# Exploring minibinder mutations against a Corynebacterium hindlerae Fic protein

The target is a Fic family protein from Corynebacterium hindlerae.

Target sequence: MEENGFASRDWGLLGSALKRPWMTFDGTELYPSIWLKTAALLDSIESSHPLIDGNKRLGALLGIMMLQLHGIDDHMSDDDYWFELVCAIATNHPDIESIASNLETRFSELG

Starting minibinder sequence: MSILEKIREKLEKLLKGDPDSEEDQLIFLVFLIIHHDEVPEEEVAELFDEVMEKYSDNPELVEILDRLQKAYLKARRKAKKIS

A model of the two together, with the target as the first chain:
Amino acid sequence: MEENGFASRDWGLLGSALKRPWMTFDGTELYPSIWLKTAALLDSIESSHPLIDGNKRLGALLGIMMLQLHGIDDHMSDDDYWFELVCAIATNHPDIESIASNLETRFSELG
Amino acid sequence: MSILEKIREKLEKLLKGDPDSEEDQLIFLVFLIIHHDEVPEEEVAELFDEVMEKYSDNPELVEILDRLQKAYLKARRKAKKIS
């Protein structure tokens, strides 16, 4: 149960969190930018808590993978950036636009 | 069915469905990362080599496979550091 911390509490919640970035309303994407998509993903993981343990670590890894799929390498980032971001999301529950702005500022201005 | 066999099945399903779907790509990557301690990195690399050879006449699929593998390896290295 505690090996690497990724034991599932509810696979349905994980599946829902992974679908959120590409949700549409009336044929239009709710999260049209990579920053909004990544923000929606992180928000869903930290809010729905789909694993028994390791949700913050999963969120950090999901952020990395999401950006890597878009060709955005985080080699300019502090090793702690992702983990601290997901902890702040879990603690302060900022709106998705604020999360997206944080991501964009970090990765667009530095790169 | 072994974890490695499940990985192959999910990868083939992605490639035969909509391989450009970012949603499906991420879902696949999450399966890999959740199970990263259960399958050695070299066995996943061998699986990717086999699948890339199978689809070697389709450069678009080879590019998607390469992108998926790179994303997994980067996240896996991070998972090892933070565990």

Every structure and outcome here is a computed prediction, and none rests on a binding measurement.

## 1. What does A75W do to the starting design?

A75W makes predicted binding much weaker. Ala75, in the binder's fourth helix, rests against the target's Met65. Tryptophan also reaches the target's Leu61, Ile64 and Gln68, but the binder's Glu23 loses its salt bridge to target Lys19. The large ring probably wedges the surfaces out of their original fit. The mutation is dropped.

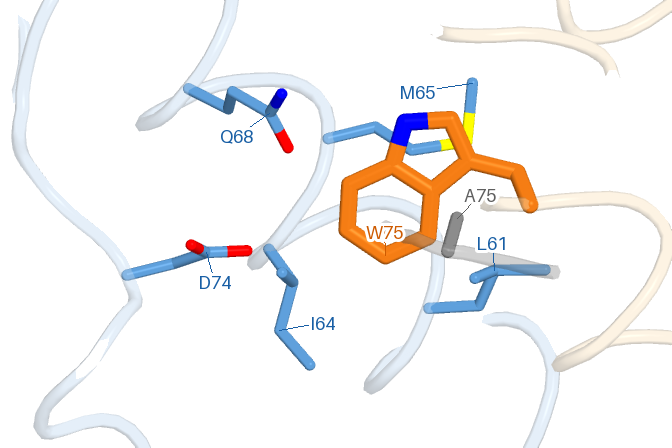
A75W near the target's Leu61, Ile64, Met65 and Gln68, with the old side chain gray, the new one orange and target residues blue. Dashes in these pictures mark polar contacts in a single prediction; some don't hold up in repeat predictions, and the text doesn't count them.

## 2. How does E22R/D37Y/L68N fare?

With E22R/D37Y/L68N, predicted binding is far weaker, and the candidate is discarded. Originally, the binder's Glu22 hydrogen-bonds to target His70, its Asp37 meets target Asn4, and its Leu68 only grazes target Leu69. The mutated binder cannot be placed reliably, so its contacts are unknown, and no one mutation can be blamed.

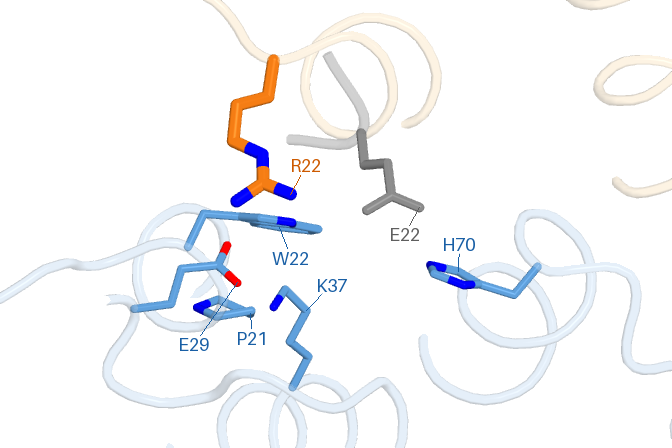
E22R laid onto the earlier design's pose, near the target's Trp22 and His70.

## 3. What happens with I33M?

Predicted binding is weaker with I33M. In the binder's second helix, both isoleucine and methionine lie against the target's Met65, but neighboring Ile34 now loses touch with target Phe6. A flexible, unbranched chain may support this patch less well. Isoleucine stays.

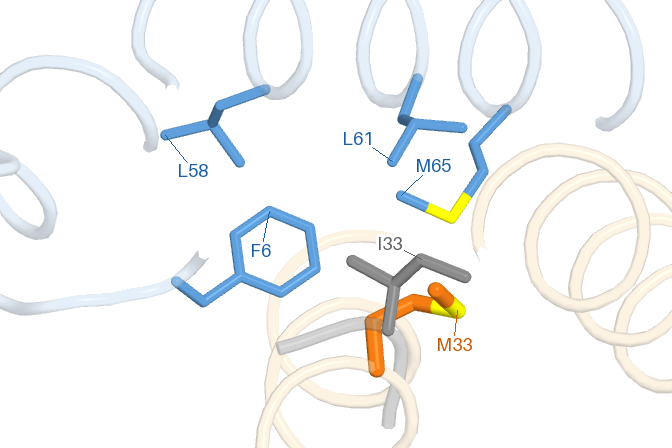
I33M beside the target's Phe6, Leu58, Leu61 and Met65.

## 4. What is the effect of L29W?

L29W gives much weaker predicted binding and is rejected. Tryptophan meets the same target residues as the second helix's Leu29, namely Met65 and Leu69, while the binder's Lys74 parts from target Ile64. The ring finds no new partners, which suggests that leucine already fills the available space.

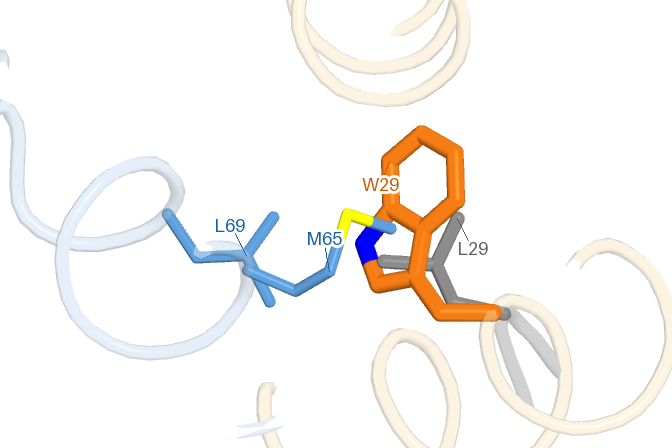
L29W with the target's Met65 and Leu69.

## 5. How does E23I/I34E/I82Q perform?

E23I/I34E/I82Q is predicted to bind far more weakly and goes no further. It removes the binder charge that pairs with target Lys19, puts an acid where Ile34 met target Phe6 and Trp11, and replaces Ile82 beside target Arg57. Burying an acid against aromatic rings is usually costly, but with three mutations and no dependable model of the complex, the cause remains open.

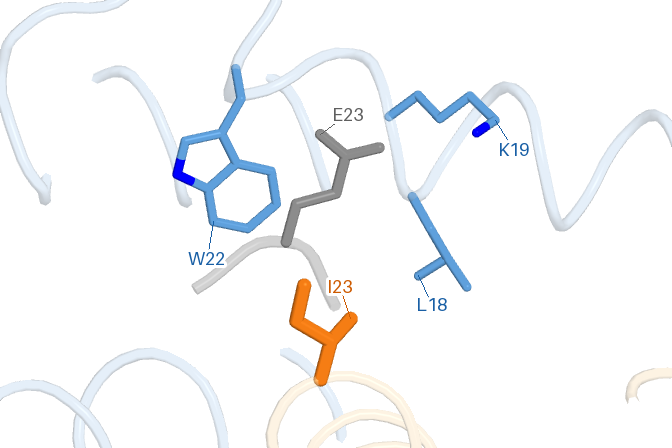
E23I superimposed on the earlier design's pose, beside the target's Leu18, Lys19 and Trp22.

## 6. What comes of I33F/A79G/I82Y?

Much weaker predicted binding follows from I33F/A79G/I82Y, which is set aside. The binder's Phe33 trades target Met65 for Phe6 and Leu61. Its Gly79 gives up alanine's contact with target Leu61 and makes a backbone hydrogen bond to Arg57, while its Tyr82 keeps target Arg57 and adds Phe83. Glycine may loosen the helix, though the three effects cannot be separated.

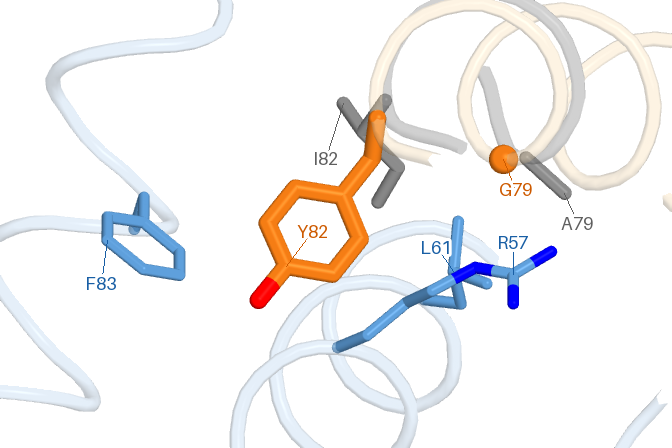
I82Y and A79G near the target's Arg57, Leu61 and Phe83.

## 7. What does E23F/R67A/A71I change?

For E23F/R67A/A71I, predicted binding is again far weaker, so none is kept. The binder gives up Glu23, the partner of target Lys19, and Arg67, which brushes target Leu69. Its Ala71, beside target Gln68, grows bulkier. A lost salt bridge or crowding could matter, but the predicted placement is too uncertain to tell.

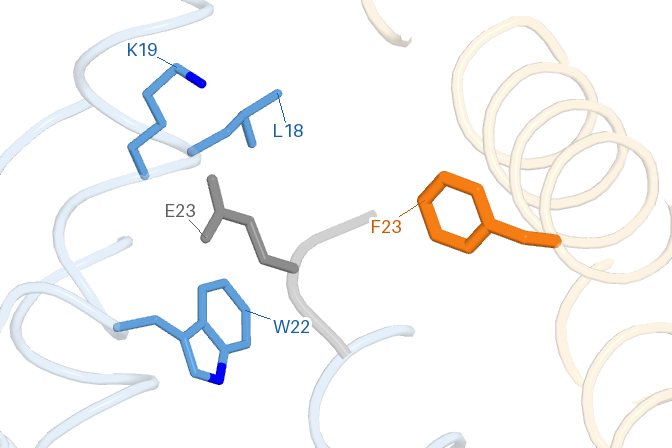
E23F overlaid on the earlier design's pose, with the target's Leu18, Lys19 and Trp22.

## 8. How does the design respond to D37G?

D37G weakens predicted binding. The binder's Asp37, in the second helix, lies against Asn4 in a target loop, and glycine hardly reaches it. The lost contact, glycine's added flexibility or both could be responsible. Aspartate is retained.

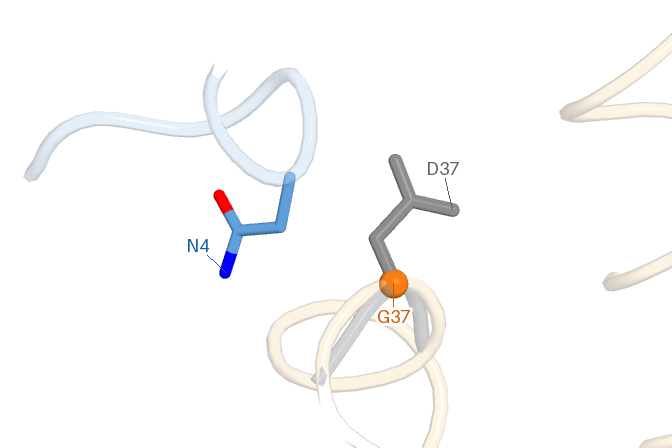
D37G next to the target's Asn4.

## 9. Where does L26A lead?

L26A leads to weaker predicted binding and is not adopted. Leu26, in the binder's second helix, sits among the target's Leu18, Trp22 and Leu62, and alanine keeps only Trp22. Binder residues 30, 33 and 34 pick up contacts, but these apparently cannot make up for an underfilled hydrophobic pocket.

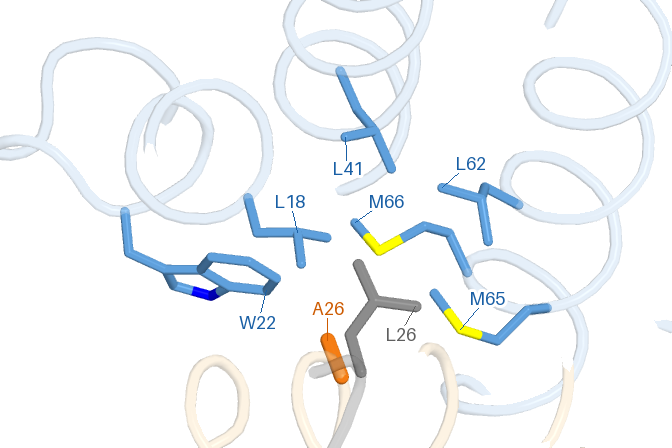
L26A among the target's Leu18, Trp22, Leu62 and Met65.

## 10. What difference does R67Y make?

Predicted binding becomes much weaker with R67Y. Arg67, in the binder's fourth helix, only skims target Leu69, whereas tyrosine presses against it and hydrogen-bonds to the backbone of target Gln68 and Leu69. The binder shifts, however, and its Glu23 separates from target Lys19. The local gain seems to cost the wider fit, and arginine stays.

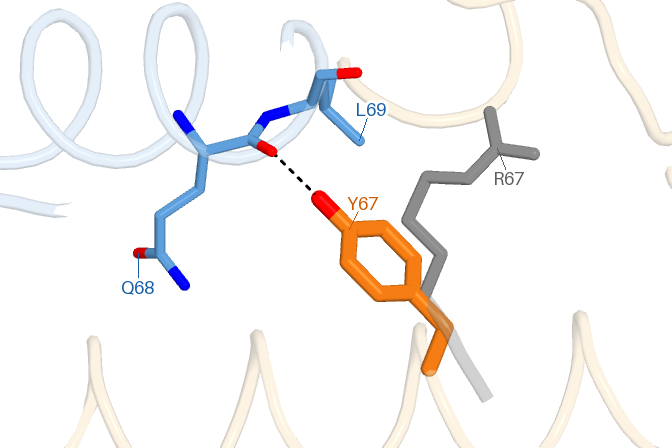
R67Y beside the target's Gln68 and Leu69.

## 11. How does K78D turn out?

K78D yields weaker predicted binding. The binder's Lys78, in the fourth helix, lays its carbon chain on target Leu61 and Ile64 and forms a salt bridge with target Asp79. Aspartate keeps only Ile64 and brings a negative charge close to target Asp74. This acidic patch appears to prefer a long, positive side chain, so lysine remains.

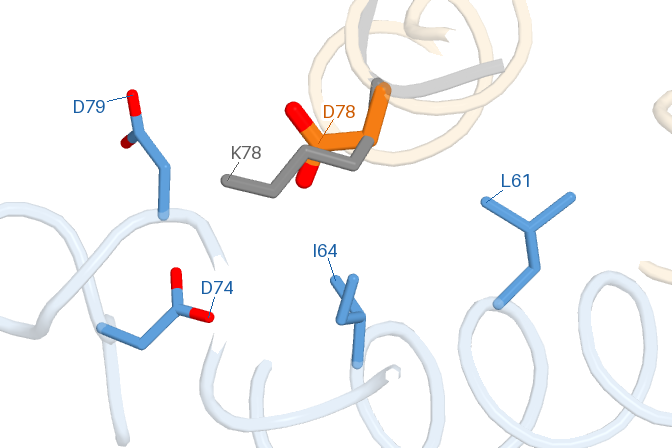
K78D with the target's Leu61, Ile64, Asp74 and Asp79.

## 12. What results from E22L/L29F/R67K?

E22L/L29F/R67K is far weaker in predicted binding and is discarded. The binder's Leu22 touches target Trp22 and Leu69 but cannot make glutamate's hydrogen bond to His70. Its Phe29 loses target Leu69, whose backbone now accepts a hydrogen bond from binder Lys67. The salt bridge to target Lys19 also disappears. The polar losses may contribute, but no mutation is tested alone.

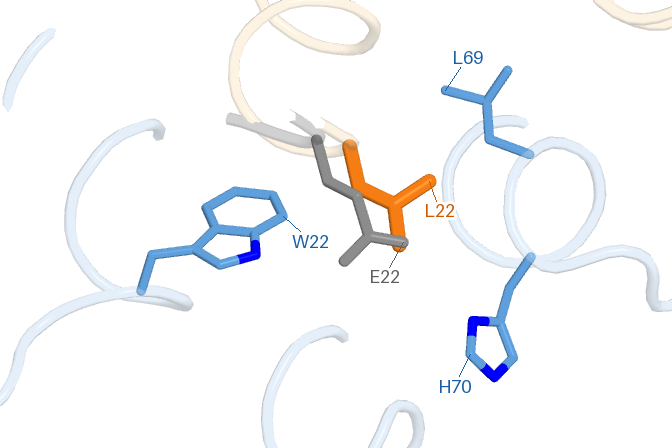
E22L near the target's Trp22, Leu69 and His70.

## 13. What does I82W do?

I82W makes predicted binding stronger. Near the end of the binder's fourth helix, Ile82 touches only the target's Arg57, while tryptophan also covers Ala60 and Leu61. There seems to be room here for a broad ring to bury more nonpolar surface. The Tyr82 of candidate 6 came with other mutations, so it is no fair comparison. This candidate becomes the best design so far.

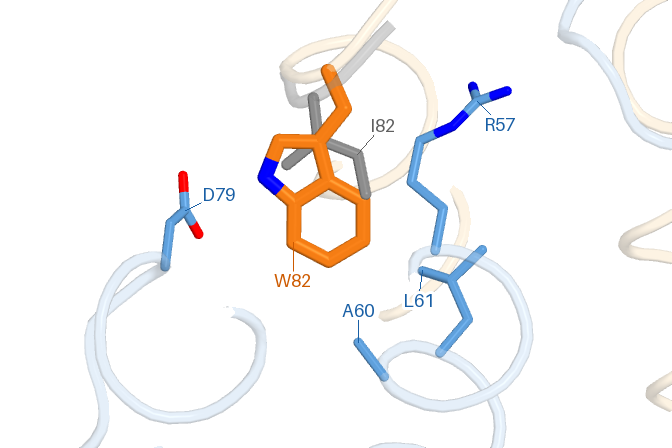
I82W against the target's Arg57, Ala60 and Leu61.

## 14. What is the outcome of L26M?

Adding L26M strengthens predicted binding. In the best design so far, the binder's Leu26 contacts target Leu18 and Trp22. Methionine gives up Leu18, keeps Trp22 and reaches Leu62, Met65, Met66 and Leu69, while binder Glu22 gains a hydrogen bond to target Trp22. The long, flexible chain probably fills the pocket that alanine left partly empty. L26M is carried forward with I82W.

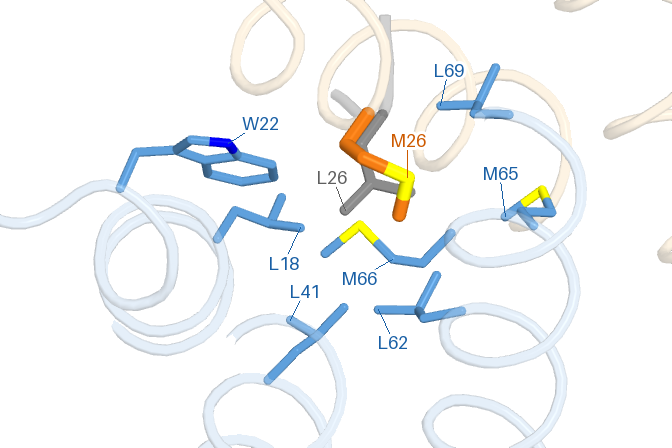
L26M surrounded by the target's Trp22, Leu62, Met65, Met66 and Leu69.

## 15. How does E22H/L29I/Y72E compare?

Against the best design so far, E22H/L29I/Y72E has weaker predicted binding and is dropped. The binder's His22 still hydrogen-bonds to target His70 and trades a bond with Trp22 for one with the Leu69 backbone. Its Ile29 loses target Leu69, and its Glu72 lacks even tyrosine's faint contact with target Met65. Poorer hydrophobic packing is plausible, but the responsible mutation is unknown.

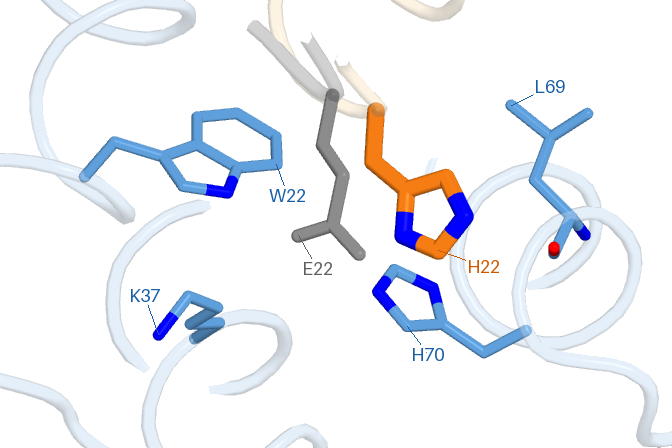
E22H beside the target's Trp22, Leu69 and His70.

## 16. What happens with V30T/I33L/L68M?

Predicted binding is stronger with V30T/I33L/L68M. The binder's Thr30, similar in shape to valine, keeps target Leu14, Leu18 and Leu62. Its Leu33 keeps target Leu61 but leaves Met65, and its Met68, like leucine before it, scarcely reaches target Leu69. Elsewhere, binder Asp37 regains target Asn4, and binder Lys78 hydrogen-bonds to the backbone of target His75. The contacts offer no clear explanation and single out no mutation. All three join the best design so far.

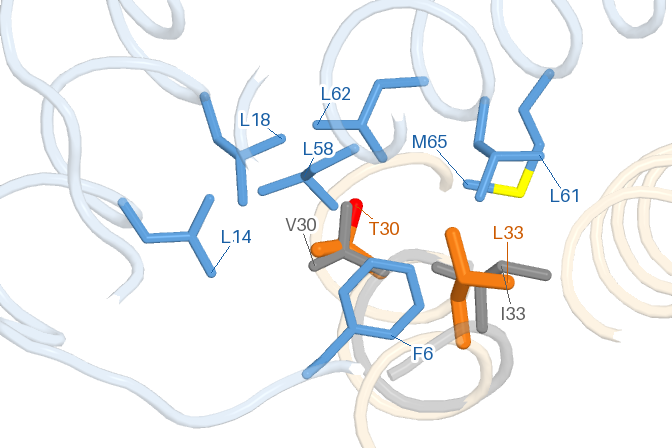
V30T and I33L near the target's Leu14, Leu18, Leu61, Leu62 and Met65.

## 17. What is the effect of K81E?

K81E leaves predicted binding about the same. Lys81, near the end of the binder's fourth helix, forms a salt bridge with target Asp79, and glutamate puts a like charge there instead. Binder Lys78 also loses its bonds to target Asp74 and His75, while binder Lys74 gains contact with target Ile64 and Gln68. These changes may offset each other, or the Lys81 bridge may count for little. Lysine is kept.

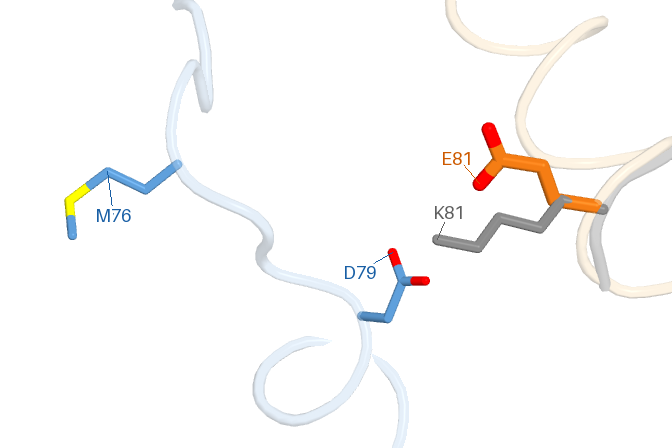
K81E beside the target's Met76 and Asp79.

## 18. How does K81Y fare?

With K81Y, predicted binding is essentially unchanged. The binder's tyrosine rests on target Met76 in place of lysine's salt bridge to Asp79. Since an acid and an aromatic ring are both tolerated, this position probably contributes little. The mutation is not carried forward.

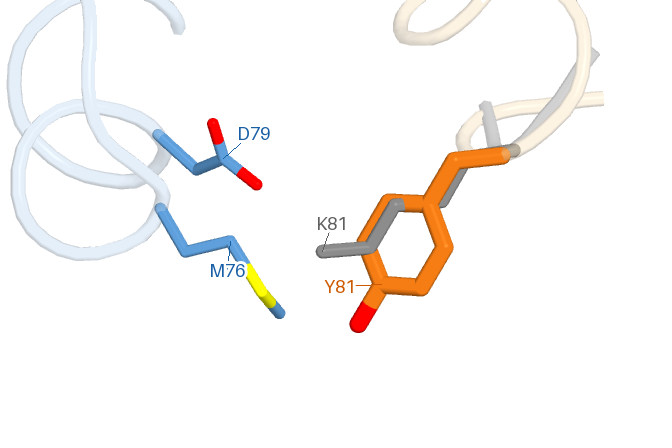
K81Y with the target's Met76 and Asp79.

## What does this target want from a binder?

The best design overall is candidate 16, which carries L26M/V30T/I33L/L68M/I82W. Its predicted binding is much stronger than that of the starting design, and its interface is modelled with confidence.

Final sequence: MSILEKIREKLEKLLKGDPDSEEDQMIFLTFLLIHHDEVPEEEVAELFDEVMEKYSDNPELVEILDRMQKAYLKARRKAKKWS

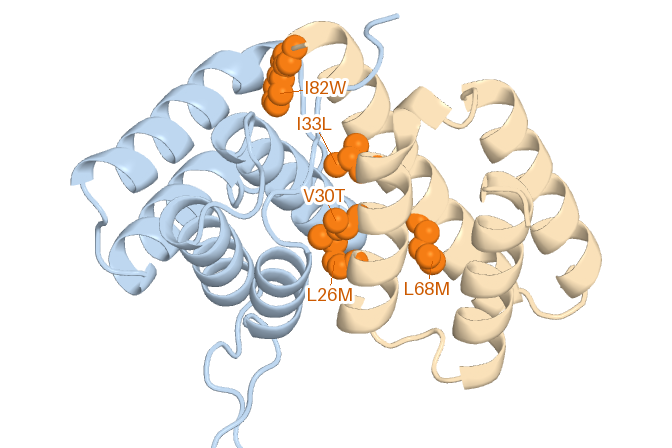
The whole final complex, with the target pale blue, the binder pale orange and side chains that differ from the start as orange spheres.

The predictions favor two helices covering the target's hydrophobic surface around Leu18, Trp22, Leu61, Leu62, Met65 and Leu69. The clearest gains come from a long, flexible nonpolar chain at binder position 26 and a broad tryptophan ring at 82. The binder's Leu29 and Ile34 supply medium-sized hydrophobic contacts, and its Ala75 appears to need to stay small. Thr30, Leu33 and Met68 are supported only as a group.

Around that core, the predictions favor a long, positive side chain at binder position 78, facing target Asp74 and Asp79, and aspartate over glycine at 37. The binder's Glu22 and Glu23, paired with target His70 and Lys19, look worth keeping, although neither is mutated alone. Position 81 tolerates varied chemistry.

The predictions argue against tryptophan at binder positions 29 and 75, tyrosine at 67, alanine at 26, methionine at 33 and aspartate at 78. Extra contacts seem to help only when the rest of the interface keeps its fit.